Walking a helical minibinder through changes against Cas6/Cse3/CasE

The target is the Type I-E CRISPR-associated protein Cas6/Cse3/CasE from Aeromonas; the sequence used may be one domain of it.

Target sequence: MIKFYDYPLRLRQTPFQEAYRVHQQLDTLLQEGNNYRFPYCWHHEKSQINNASEVVFRTITQLPIPGEKCTEIDVVEGMDLSFSVRLFNAVNQTAGGSREATFEDIQKRLPNSLKLSGFELLCVTPIEKGKYFVIKPGQSSFPIPYLDVVLTVTVLDVALAEKALAQGIGRRKAFGCGMLRDIEVI

Starting binder, 69 residues: HLTPEELAKKVAKELEEAFESFKKEVEGKSKREAKKIASEILNYYIAGFPKVALGFVLKFFRYVRENVN

The predicted pose of the binder on its target:
């Protein structure tokens, strides 16, 4: 059994393209609000309001924040799941640096990365590519490419799968990747 | 010449037919074997028509859960 809480936020003066700004605001909120260090993951989308983002963040710790959605899943080995996730969509190059990943790159790497999160991959369905930017003081901005997918998986390891459902999967969670959304038991 | 909407309907019809053939193909197979077959069929359509194929992903895997041993 895994239990987690999702909280919606609208962040003004935080345009979708500046995911690092979202991260900074979430860190500030979660440090000042309850003075805890706890794992969380998050996802964001464009708001209808200019220069704003619609954010959902997930914790296993219940917080005094309006709009809480509680989810419980009785995770068992061999269970099939479907969910949406934003994946960091880059590969490191042998000559140095990185490039945007192709869908073939994702298909090659994803089975092993999902096994580390307690899942066997059945299908990966690409939905939408995008990118947003890291803007840090005193540094050049750089892009964060992403691919939004729907994954269909089988649970291989209950403890690892529970951790993934609560904390997300993969790299660049600090930039809004890896939260498992719209979870459906098949 | 097909519009995008007409092409999506044609591909959805192909997927319905593939699903009916899939039901017969997995008779007597294990759930593991059936899931592998479902993935291979769906991946063929995902390559060209991911949004249409997505509408069938749950249909194939629910069939395996409910009807394959």

Every structure here, and every gain or loss in binding, is computed by a structure prediction model that judges each variant's interface; none of it is measured.

Round 1. The swap is S39V, made on the starting binder. In the S39V variant, predicted recognition of the target is poorer. Position 39 lies on the binder's helix 2, where the serine side chain hydrogen-bonds to the backbone of the target's L122, on a strand. Valine hardly contacts L122. Nearby, the binder's K35, L42 and V57 also lose packing against L122, C123 and T152, while R65 picks up a hydrogen bond to the backbone of V185. A likely reason for the drop is that valine has no polar group to replace the serine's hydrogen bond. The starting binder remains the parent sequence.

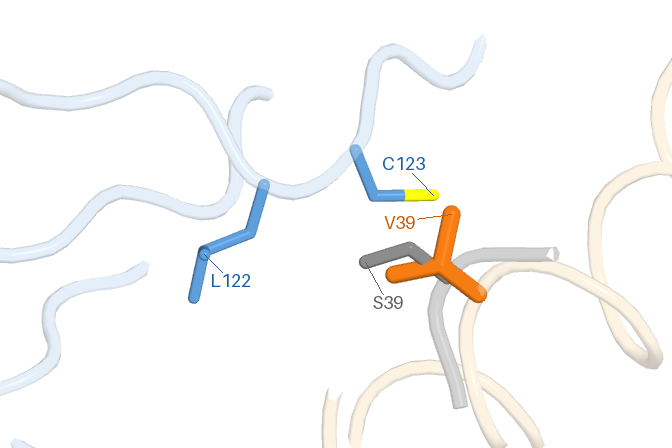
Close-up of S39V, with the old side chain in gray, the new one in orange and the target's L122 and C123 in blue. Only one of the repeated predictions is pictured each time, with dashes for its possible hydrogen bonds; the discussion ignores those that don't recur across predictions.

Round 2. Two swaps go in together, S39F + N43M. According to the structural model, S39F + N43M strongly decreases binding to the target. Both positions are on helix 2: S39 holds its hydrogen bond to the backbone of L122, and N43 only grazes C123. For the double variant the model finds no placement it trusts, so there are no new contacts to read. Both new side chains are larger and less polar than the old ones, and that bulk may not fit against the strand. The pair was tried only as a pair, so the blame can't be divided. The parent sequence is unchanged.

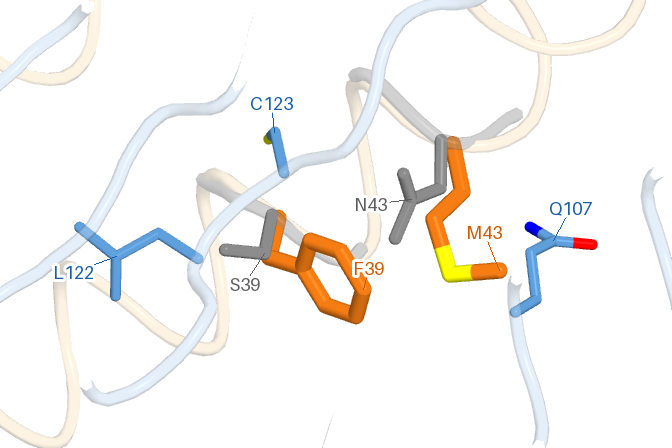
Close-up of S39F + N43M, the variant laid onto the earlier design's pose, with the target's Q107, L122 and C123.

Round 3. The next pair is K35W + R65Y. Think of K35W + R65Y as a severe downgrade to predicted binding. In the parent sequence, K35 on helix 2 forms a salt bridge with the target's D80 and packs against L122. R65, on helix 3, hydrogen-bonds to the backbone of I186 and packs on that same residue. The variant gets no reliable pose. Both swaps trade a positive charge for an aromatic ring, so the partner for D80's negative charge is gone, which probably hurts. How much each swap contributes stays unknown, and the parent sequence stands.

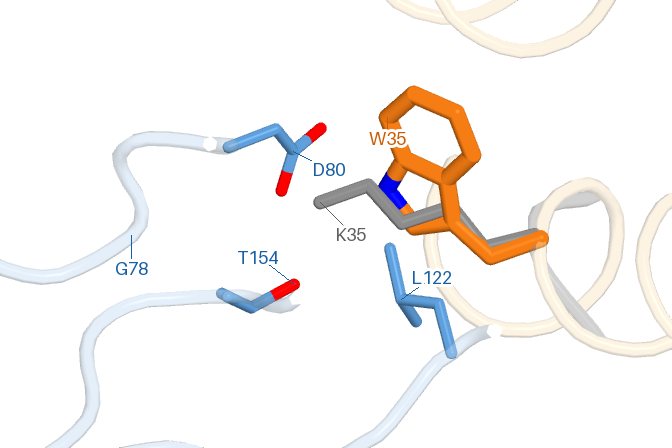
Close-up of K35W, the variant laid onto the earlier design's pose, with the target's G78, D80, L122 and T154.

Round 4. Now L42V + P50L. After L42V + P50L, the predicted affinity for the target is much lower. L42 on helix 2 packs on the target's C123, and P50, on helix 3, packs on P126. Both are greasy contacts with strand residues, and both replacements are greasy too, so polarity can't be the problem. The model gives no dependable pose, and the contacts therefore don't say what fails. One possibility is a mismatch of shape or size. The parent sequence stays as it was.

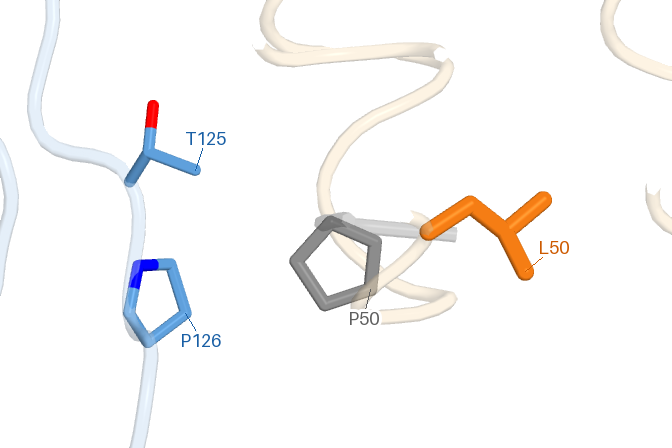
Close-up of P50L, the variant laid onto the earlier design's pose, with the target's T125 and P126.

Round 5. A single swap, L58K. In the L58K variant, predicted recognition of the target is better. Position 58 is on helix 3, where leucine packs against I186 in a target loop. Lysine gives up that contact and turns to E184 in the same loop, packing on it and forming a salt bridge. The inference is simple: a positive side chain suits a negative one, and here that seems worth more than leucine's greasy contact. L58K is carried forward, so the parent sequence now has K58.

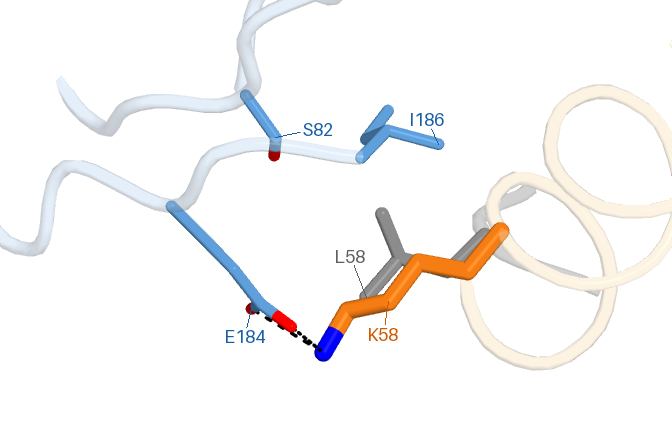
Close-up of L58K, with the target's S82, E184 and I186.

Round 6. The swap is L42K, on the new parent sequence. According to the structural model, L42K greatly decreases binding to the target. The leucine's packing on C123 disappears, and the lysine hydrogen-bonds to T125 instead. The surroundings shift as well: S39 loses its hydrogen bond to the backbone of L122, P50 loses P126, and I46 moves from C123 to T125. A charged side chain is probably a poor substitute for a greasy one here, and one new hydrogen bond doesn't make up for it. The swap is dropped.

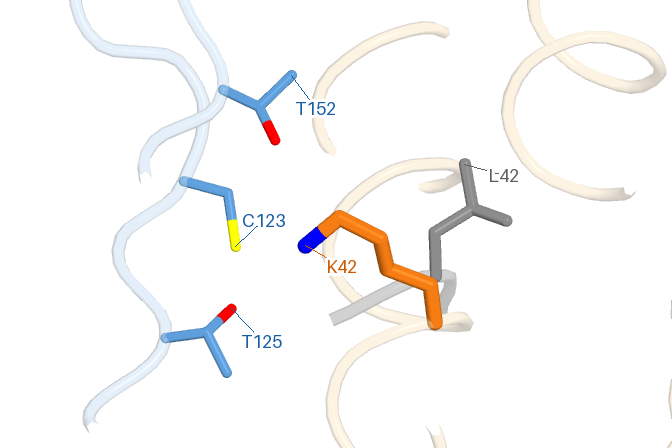
Close-up of L42K, the old binder laid onto the new pose, with the target's C123, T125 and T152.

Round 7. Back to position 39, this time with S39N. Think of S39N as a downgrade to predicted binding. Asparagine is polar, and it does keep the hydrogen bond to the backbone of L122. Around it, though, L42 and I46 both lose their packing on C123, and V57 trades T152 for C123. So the hydrogen bond alone is not enough. Asparagine is bulkier than serine, and the extra size may disturb the greasy contacts nearby. The parent sequence keeps S39.

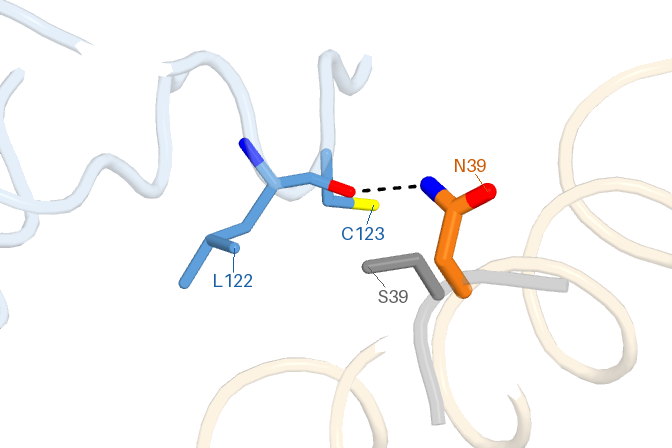
Close-up of S39N, with the target's L122 and C123.

Round 8. Two swaps together, A47K + V68N. After A47K + V68N, the predicted affinity for the target is higher. A47 is on helix 2 and V68 is in the loop at the binder's C-terminal end. Neither has a lasting contact with the target, before or after. The one recorded gain is elsewhere: the binder's R62, already in a salt bridge with E184, now also packs on I186. The contacts don't show how the swaps would cause that, nor which of them matters. Both are carried forward, so the parent sequence now has K47, K58 and N68.

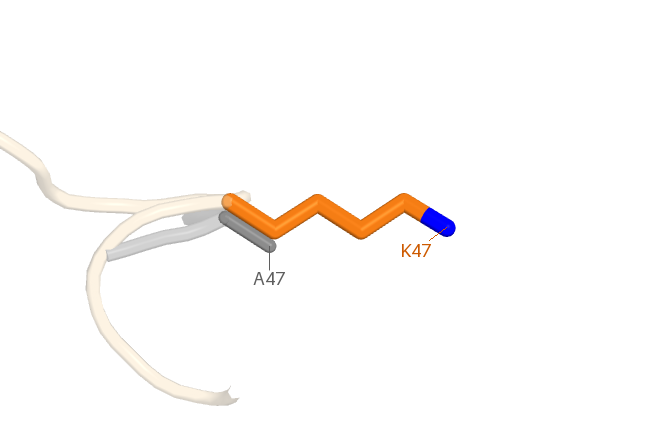
Close-up of A47K, where no target residue is close enough to be drawn.

Round 9. The swap is R62D. In the R62D variant, predicted recognition of the target is far poorer. R62, on helix 3, pairs with the target's E184 and packs on I186. Aspartate loses the salt bridge and only brushes I186, and the neighboring K58 loses its own salt bridge with E184. The likely cause is charge: aspartate is negative, like E184, so attraction is replaced by repulsion. R62 stays in the parent sequence.

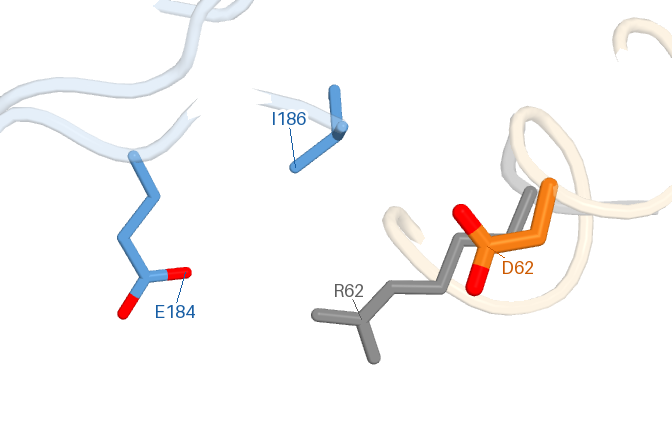
Close-up of R62D, with the target's E184 and I186.

Round 10. The pair is L42K + P50M. According to the structural model, L42K + P50M sharply decreases binding to the target. The starting contacts are the familiar ones, L42 on C123 and P50 on P126, and the variant has no pose worth trusting. L42K already caused a large predicted loss alone in round 6, so a charge in this greasy spot may account for much of this one. What P50M adds can't be told. The parent sequence is kept.

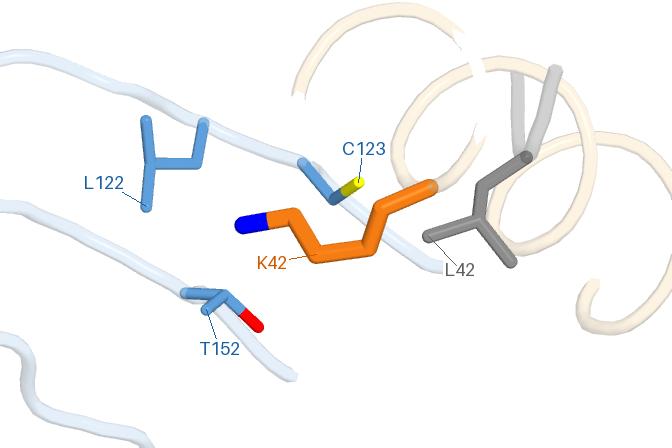
Close-up of L42K, the variant laid onto the earlier design's pose, with the target's L122, C123 and T152.

Round 11. Two conservative swaps, T3S + Y45F. Think of T3S + Y45F as neutral for predicted binding, or very nearly so. T3 is in the loop at the binder's N-terminal end and Y45 is on helix 2. Neither touches the target steadily, before or after. Each swap is also small: threonine to serine removes a methyl group, and tyrosine to phenylalanine removes a hydroxyl. With no contact at stake, little change is unsurprising. The pair is not carried forward.

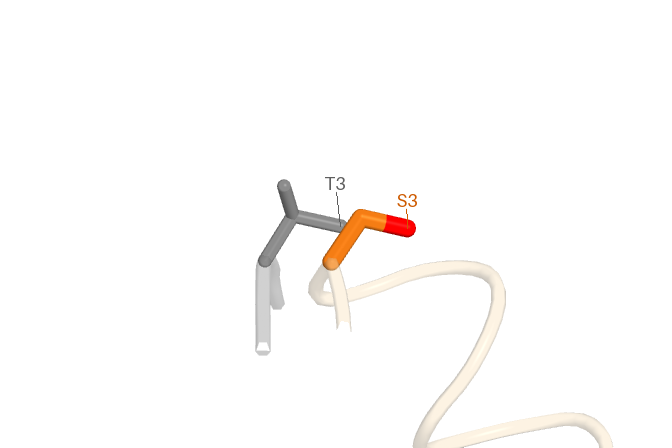
Close-up of T3S, where no target residue is close enough to be drawn.

Round 12. The swap is N69S, at the binder's last residue. After N69S, the predicted affinity for the target is about the same. The position is in the C-terminal loop, and neither asparagine nor serine makes a steady contact with the target. One small polar residue replaces another away from the interface, which fits the flat result. The parent sequence keeps N69.

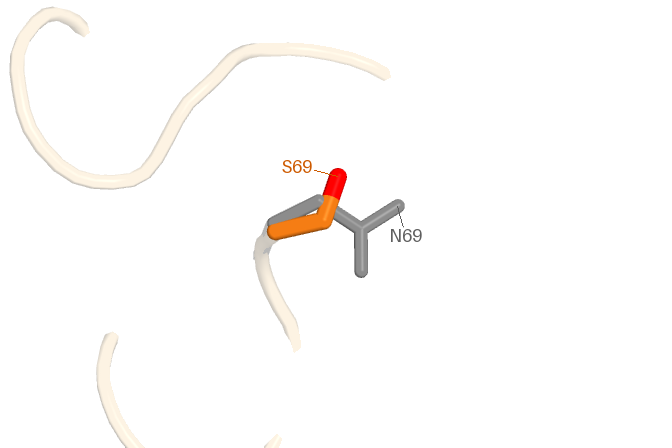
Close-up of N69S, where no target residue is close enough to be drawn.

Round 13. At the other end of the chain, H1G. In the H1G variant, predicted recognition of the target is essentially intact. Histidine 1 sits in the N-terminal loop without a lasting target contact, and glycine, which has no side chain to offer, makes none either. Nothing at the interface appears to depend on this residue. H1 stays.

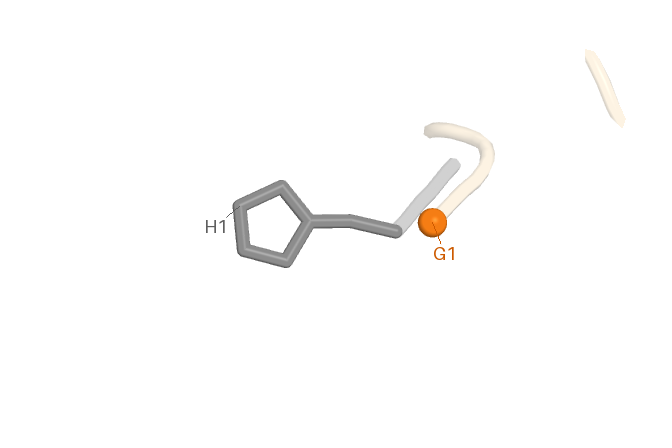
Close-up of H1G, where no target residue is close enough to be drawn.

Round 14. The pair is I46T + V57K. According to the structural model, I46T + V57K decreases binding to the target by a large margin. I46, on helix 2, packs on the target's F103 and C123; V57, on helix 3, packs on T152. Threonine only skims V124, T125 and P126, while lysine gains a hydrogen bond to S82. The binder's F61 also loses its packing on I186. Two greasy side chains have become polar ones, and the lost packing probably outweighs the new bond. The swaps aren't separated, so neither can be singled out. The parent sequence holds.

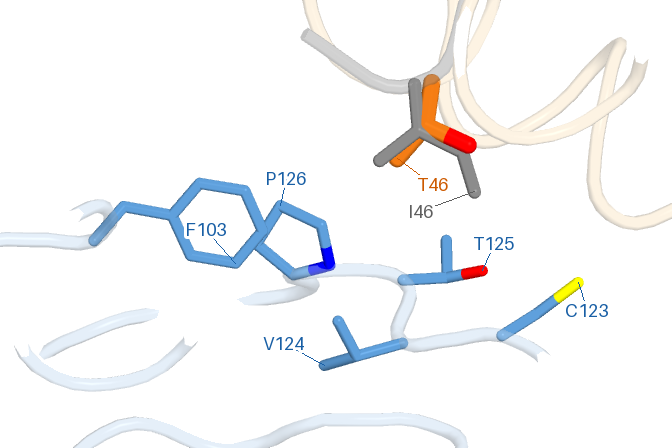
Close-up of I46T, with the target's F103, C123, V124, T125 and P126.

Round 15. Finally P50L by itself. Think of P50L as a major downgrade to predicted binding. Proline 50 packs on the target's P126, and with leucine the model again has no confident placement. Leucine is also greasy, so what is lost may be proline's compact, rigid shape. This swap alone is enough for a large loss, so round 4 needs no contribution from L42V, whose own effect remains unknown. P50 stays.

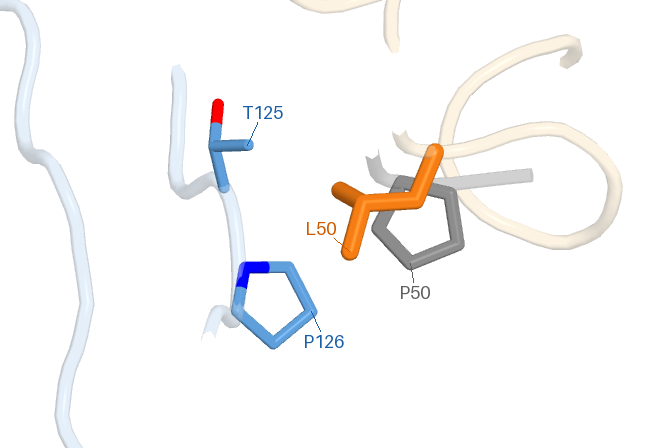
Close-up of P50L, with the target's T125 and P126.

The best design overall is therefore the parent sequence from round 8, the starting binder with A47K, L58K and V68N, and its predicted binding is better than the start's.

Final binder: HLTPEELAKKVAKELEEAFESFKKEVEGKSKREAKKIASEILNYYIKGFPKVALGFVKKFFRYVRENNN

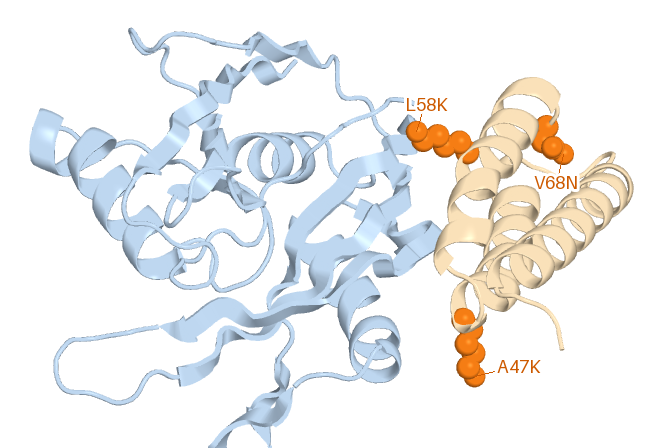
The whole final complex, target in pale blue and binder in pale orange, with the side chains that differ from the start as orange spheres.

What this target wants from a binder, as far as the predictions go, is a greasy center with well-placed charges around it. On helix 2, L42 and I46 cover C123, and I46 also reaches F103. Position 42 should stay greasy, since lysine alone costs a great deal there. I46 and V57, which packs on T152, probably want the same, though they were changed only together. Position 50 favors proline against P126: leucine alone fails, and methionine was tried only alongside L42K. L54 and F61 add more greasy packing, but were never tested.

Position 39 favors a small polar side chain. Serine bonds to the backbone of L122; valine loses that bond, and asparagine keeps it but still does worse. Near E184, positive charge is favored: K58 helps and R62 matters, while a negative residue at 62 is predicted to be very harmful. K35 facing D80 and R65 at I186 look worth keeping, though they were replaced only as a pair. The tested swaps at the chain ends and at position 45 change little, except that V68N came with A47K in an improvement the contacts don't explain.